Interviewer: Which surface of the Vibrio sulfur carrier protein ThiS does this antibody Fv cover?

Designer: A patch of strands and neighboring loops, reaching toward the C-terminal tail. All structures and binding outcomes here are computer predictions, not measurements.

Interviewer: The target sequence is MSDTEIRFNDKPLVLEKPTSVEQLVKEQELPETGFAIALNNKVLPRSKWADKQLEHGDSVNLFRAIAGG

The starting Fv is VH: QVQLVQSGAEVKKPGSSVKVSCKASGGTLSDYLVGWVRQAPGQGLEWVGSVIMRFGATNYARKFQGRVTITADKSSNIAYMELTSLRFEDTAVYYCARMYVQTDPTPKESGDGGLDVWGQGTTVTVSS VL: QSALTQPPSASGSPGQSVTISCTGTYNDIGKYNYISWYQQHAGKVPKLMIFEVNKRASGVPDRFSGSKSGNTASLTVSGLQAEDEADYYCSSLNFDNLKYVFGGGTKLTVL

In silico complex, binder last:
């Protein structure tokens, strides 16, 4: 079985099982709120995270508007 | 200090298109979202859409979906907004403004939030 | 049109305090604290006054303050001065989908 490799915040990450964006967020222990995700340079609304399966070569980038910065 | 300098005023006919530029000087836009805000004569501020400069990721207000394209040239520190199928009600001053966007999960300690630097505005007049 | 509701006008005499309200939905105001206030003098570009509900932008006098209760954000201008006469806009960012909206604006008159 081939592993899926993505770029997560510009670093390689191997996914050993089928993983949705929502599952990735949980496995990376990210905060529940306060950030957004660009998947392949498009904003992916939080409402779509559970249904979006990650594929080999996907680029996942987090970003947030810091109120103080 | 960072300044956002916009392209000059435009007079356009209905049905045509306009492309407004927004260039940063005195700093980079690489850690910023550039938002586009318009203001029709005597009216309030209206959000058009934005681009995350580092990624080129866009988000458009529903009212403008299908007619607006916002792009980033991050190497030149320029954002563009193109509005097509112009109507008389698109007559407005179009502003660009920046907002800091952190691209890693570790919070930064300082800096202003919100749209902290605004361009001078570009007047777009749609008339026949 | 505007997703956030502000009174169209407000007024006060010099030295008094004026509060401008900004009401929206839970998703626009109550859920997150990405709420800002902008001042716009006639013929000028907007200026950021308050961000993150209650933080003053650099160079903004401390007589400008912000707050939020439930789905209503408020801007208070104390010690009112003639130069405070301007239009004021609230805004919010919902970070679930990057929705950004402005209020309809409030014209503040100093009597």

Numbering is sequential along each chain, with HC and LC marking the binder's heavy and light chains. What about HC Y100T/P107L?

Designer: HC Y100 packs against target I66, and HC P107 grazes target R64. The candidate underperforms in silico. It has no reliable pose, so contacts cannot explain why.

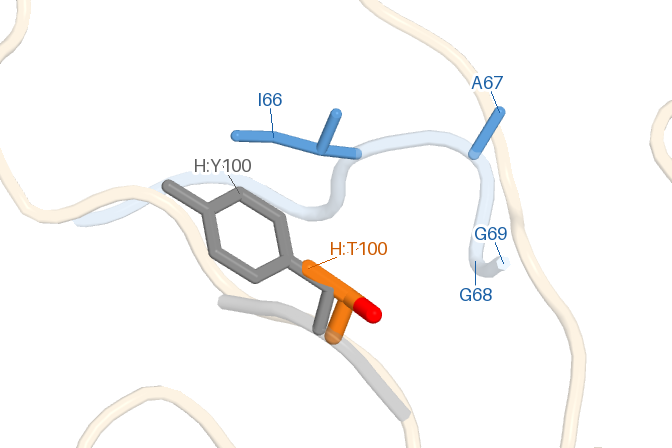
HC Y100T near target I66 through G69, with the old side chain gray, the new one orange and target residues blue. Here and below, any dashes link polar atoms that lie close in one sampled model; the text counts only contacts that most of the models share.

Interviewer: And HC V101I?

Designer: The valine rests on target F63. Predicted affinity is essentially unchanged. Isoleucine also reaches target R64 and A65, but the extra methylene apparently adds little. The start remains the running best.

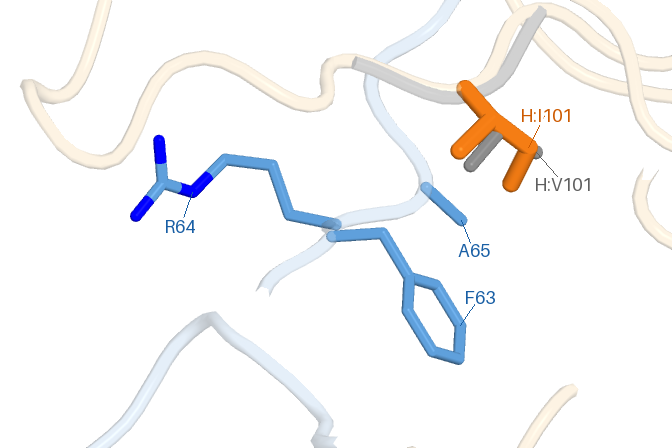
HC V101I beside target F63, R64 and A65.

Interviewer: What does HC I52V/P105F do?

Designer: HC I52 lies against target F63, while HC P105 only brushes target N9, L30 and R64. The calculation favors this pair, making it the running best. Valine keeps its contact, and phenylalanine settles against target L30, P31, F35, L62 and R64. Covering that largely hydrophobic patch probably helps, though neither mutation is isolated.

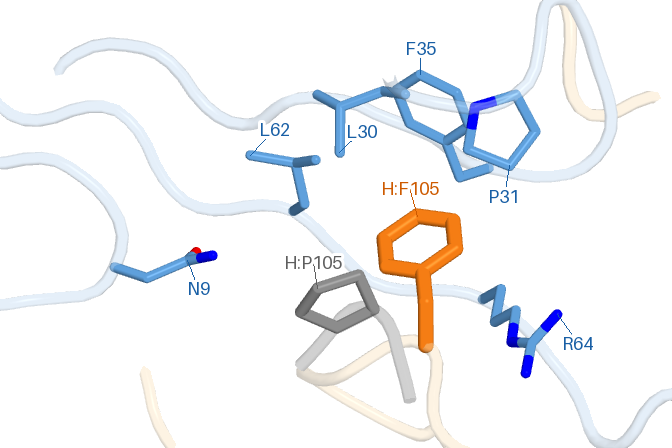
HC P105F with target L30, P31, F35, L62 and R64.

Interviewer: How about HC F105Y/D112Y?

Designer: HC F105 occupies that patch, and HC D112 skims target I66. Predicted affinity is lower. HC Y105 leaves the patch and only grazes target N9, while HC Y112 gains nothing. Burying a hydroxyl there may be costly, but the paired mutation clouds the cause.

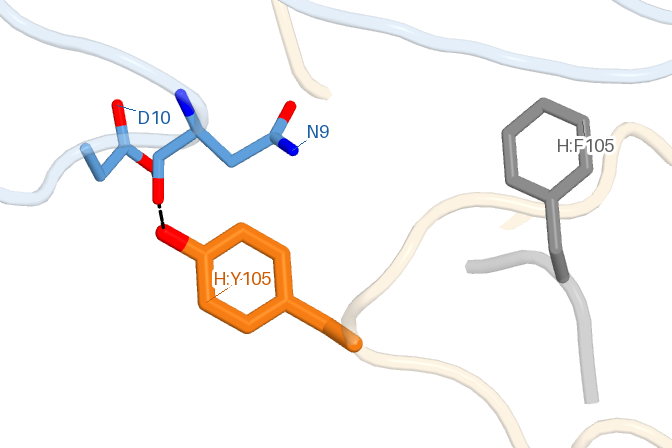
HC F105Y near target N9 and D10, with the old binder overlaid on the new pose.

Interviewer: And HC G56R alone?

Designer: The glycine has marginal contact with target N41. This candidate outperforms in silico and becomes the running best. Arginine's own contact is just as faint, but the neighboring HC F55 backbone now hydrogen-bonds to target N41. Replacing a flexible glycine may steady the loop.

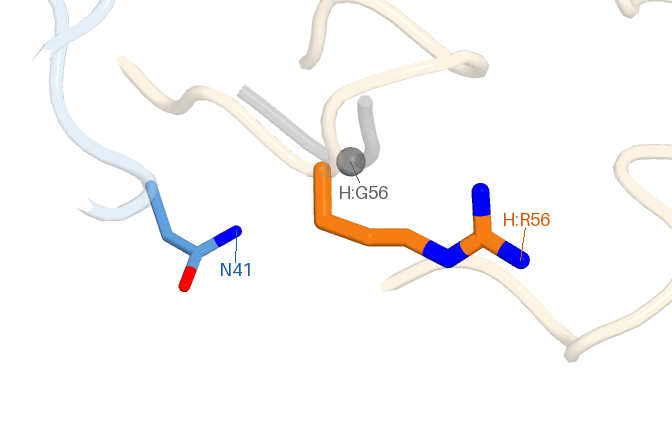
HC G56R near target N41.

Interviewer: What happens with HC Y100P/D112I plus LC N97D?

Designer: HC Y100 sits on target I66, HC D112 skims it, and LC N97 brushes target P45. The calculation strongly disfavors the combination. Proline contacts target I66 through G68 and isoleucine meets target A65, but HC F55, LC Y34 and LC E52 lose packing. Those losses may outweigh the gains, with no single mutation clearly responsible.

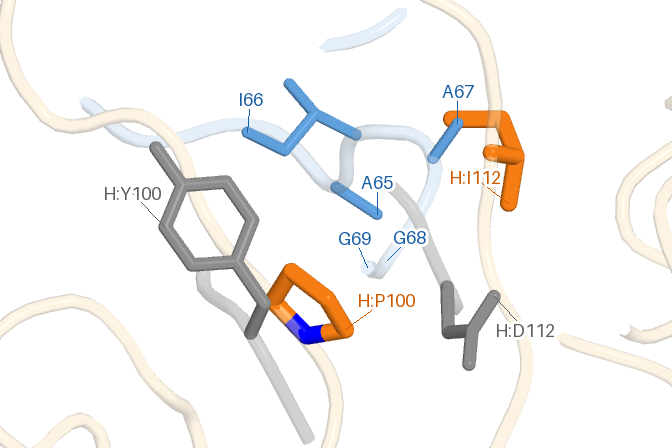
HC Y100P/D112I alongside target A65 through G69.

Interviewer: And HC Y100P/V101I/E109K?

Designer: HC Y100 and V101 pack on target I66 and F63 respectively, and HC E109 lightly touches target I66. Predicted affinity is higher, so all three enter the running best. Proline and isoleucine retain those contacts, while HC K109 forms a backbone hydrogen bond with target A67, though HC Q102 loses a hydrogen bond to target R64. The loop may fit the tail better. Proline is evidently acceptable in this company.

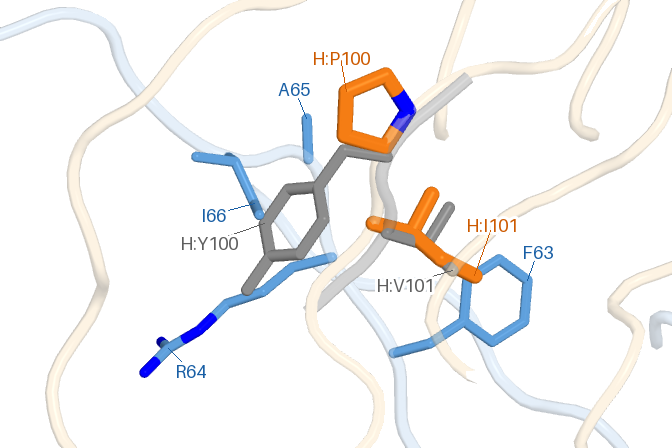
HC V101I/Y100P with target F63 through I66.

Interviewer: What about HC D31N with LC N33D/A57P?

Designer: None of the original residues contacts the target consistently. The calculation shows no real preference, and the running best stands. The replacements also stay off the target, which probably explains it.

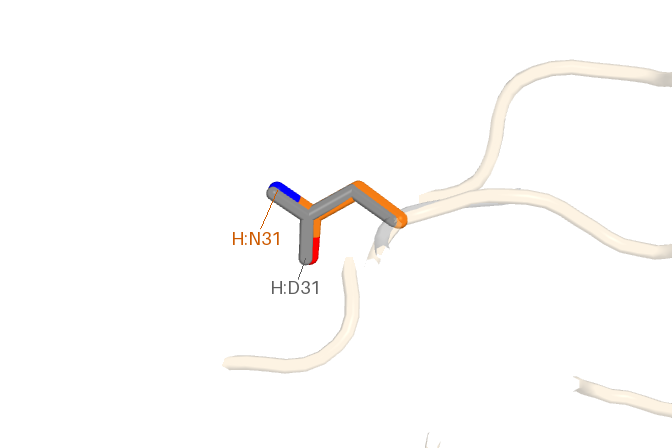
HC D31N, with no target residue close enough to draw.

Interviewer: How does HC Q102M/T106R fare?

Designer: HC Q102 and T106 both hydrogen-bond to target R64 through their backbones. The pair underperforms in silico. Methionine keeps its bond and adds packing on target R64 and I66, but HC R106 loses its bond. That loss, or repulsion between the arginines, could be responsible.

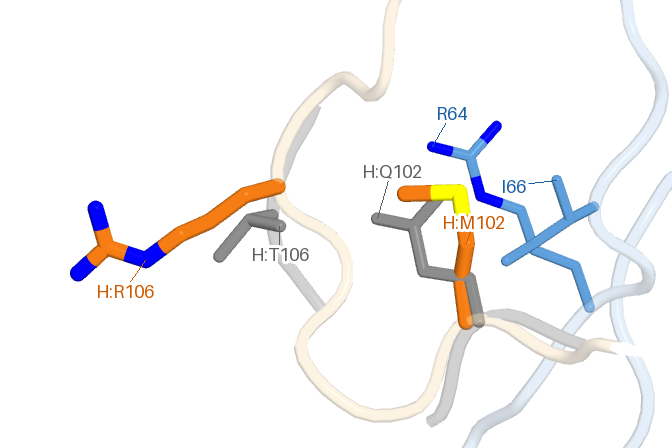
HC Q102M/T106R near target R64 and I66.

Interviewer: And HC V52I/R56Y/A57Y?

Designer: HC V52 touches target F63, HC R56 grazes target N41, and HC A57 sits against target K42. Predicted affinity is far lower. Isoleucine keeps its contact, HC Y56 has no steady one, and HC Y57 shifts onto target V43. HC T58 loses its backbone hydrogen bonds to target N41 and V43, and HC N59 its packing on the latter. Added bulk may pry the backbones apart.

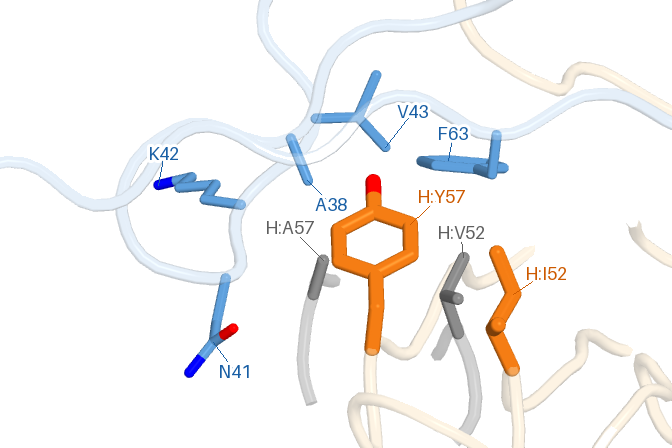
HC A57Y/V52I with target N41, K42, V43 and F63.

Interviewer: What about HC S110W with LC Y32W?

Designer: HC S110 skims target I66 through G69, and LC Y32 brushes target T33. This candidate is disfavored by the calculation. Neither tryptophan finds a steady contact, so perhaps the large rings cannot fit these edges.

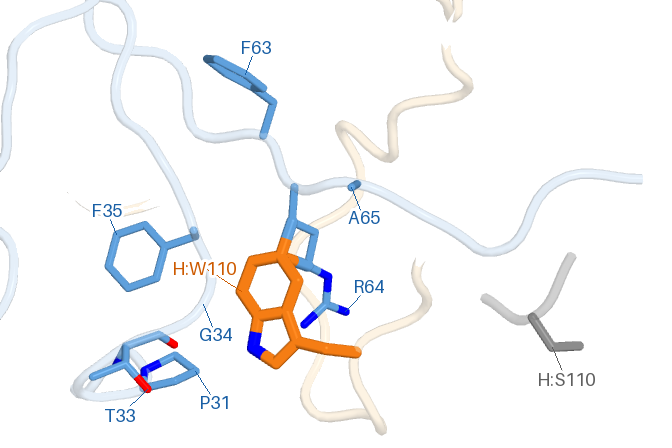
HC S110W with target P31, T33 through F35 and F63 through A65, the old binder overlaid on the new pose.

Interviewer: And HC A57F/I101L/S110N?

Designer: The original residues lie against target K42, on target F63 and lightly along the tail, respectively. The candidate underperforms badly in silico. Phenylalanine packs on target K42 and V43, leucine only grazes target F63, and asparagine loses the tail. HC T58 and N59 lose the same contacts as with HC A57Y, suggesting that an aromatic here obstructs backbone pairing, although neither candidate isolates it.

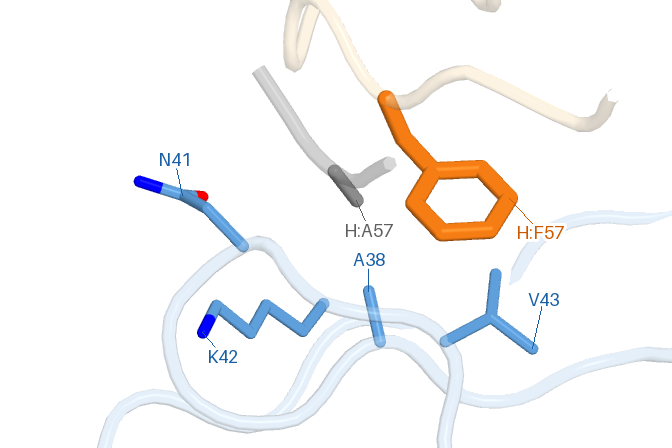
HC A57F near target A38, N41, K42 and V43.

Interviewer: What does LC F95V do?

Designer: The phenylalanine nestles among target F35, A36, F63, R64 and A65. Predicted affinity is much lower. Valine packs only on target G34, and several contacts shift elsewhere. This single mutation suggests the broad ring anchors the interface by filling space valine cannot.

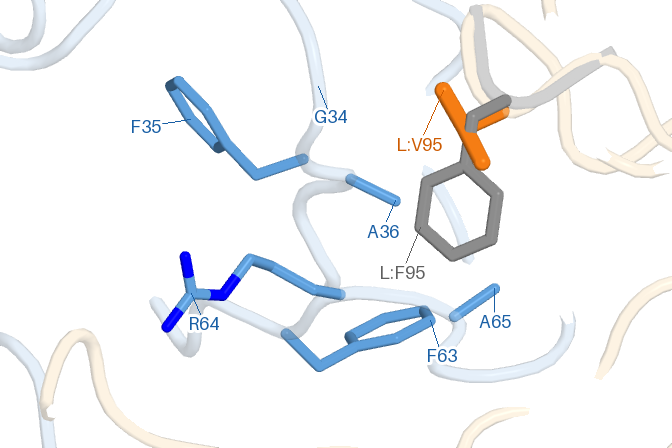
LC F95V with target G34 through A36 and F63 through A65.

Interviewer: And HC G113S?

Designer: The glycine has no consistent target contact. The candidate performs about equally in silico and is not kept. Serine meets target I66 and LC K55 hydrogen-bonds to the target G68 backbone, but HC F55 leaves target A38. These changes may cancel.

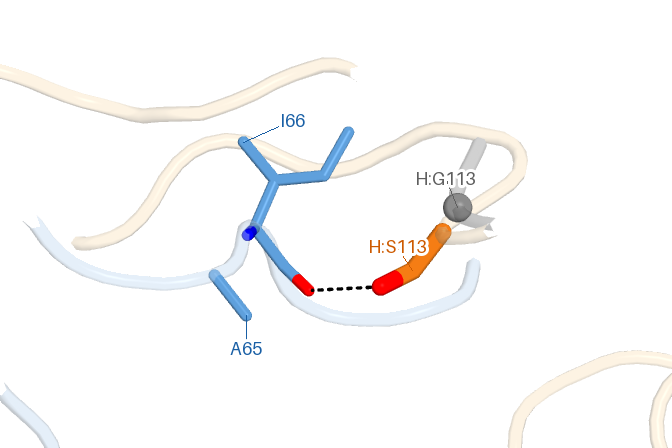
HC G113S beside target A65 and I66.

Interviewer: How about HC R56P/I101K/S110E?

Designer: HC R56 brushes target N41, HC I101 packs on target F63, and HC S110 skims the tail. The calculation heavily disfavors this set. No dependable pose emerges, so contacts offer no explanation, though putting lysine's charge into a hydrophobic contact is one plausible cost.

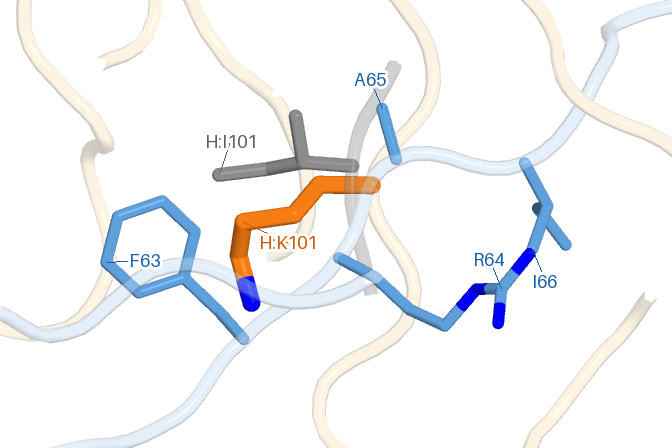
HC I101K with target F63 through I66.

Interviewer: Which design comes out best overall?

Designer: The one carrying HC I52V/G56R/Y100P/V101I/P105F/E109K. It far outperforms the start in silico, with moderate confidence in its predicted interface.

Its sequence is VH: QVQLVQSGAEVKKPGSSVKVSCKASGGTLSDYLVGWVRQAPGQGLEWVGSVVMRFRATNYARKFQGRVTITADKSSNIAYMELTSLRFEDTAVYYCARMPIQTDFTPKKSGDGGLDVWGQGTTVTVSS VL: QSALTQPPSASGSPGQSVTISCTGTYNDIGKYNYISWYQQHAGKVPKLMIFEVNKRASGVPDRFSGSKSGNTASLTVSGLQAEDEADYYCSSLNFDNLKYVFGGGTKLTVL

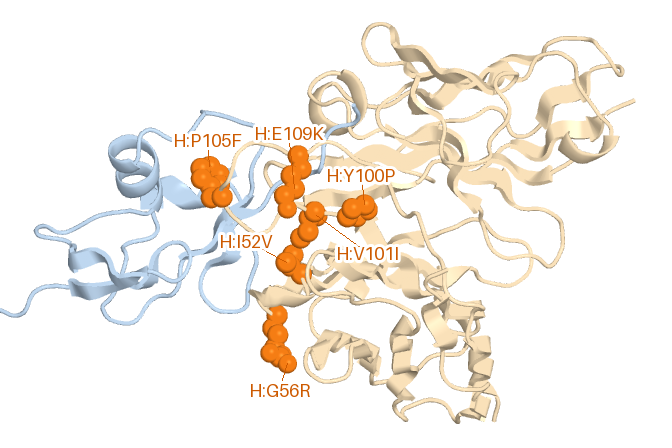
The final complex, with the target pale blue, the binder pale orange and side chains differing from the start as orange spheres.

Interviewer: What does this target want from a binder?

Designer: The predictions favor hydrophobic cover around target F63 from HC V52, F55 and I101 and LC F95 and L98. LC F95 has the clearest support, and a second phenylalanine, HC F105, suits target L30 and L62.

They also favor backbone hydrogen bonds, from HC T58 to target N41 and V43, HC Q102 and T106 to target R64, and HC K109 and G111 to target A67. Arginine beats glycine at HC 56. The acidic LC D96 pairs with target R46, though no candidate tests it.

Above all, they argue against shrinking LC F95 to valine. More tentatively, since these mutations come in groups, they favor keeping HC A57 and S110 small, avoiding a hydroxyl on HC F105 or a charge at HC 101, and never trading backbone pairing for extra side-chain contact.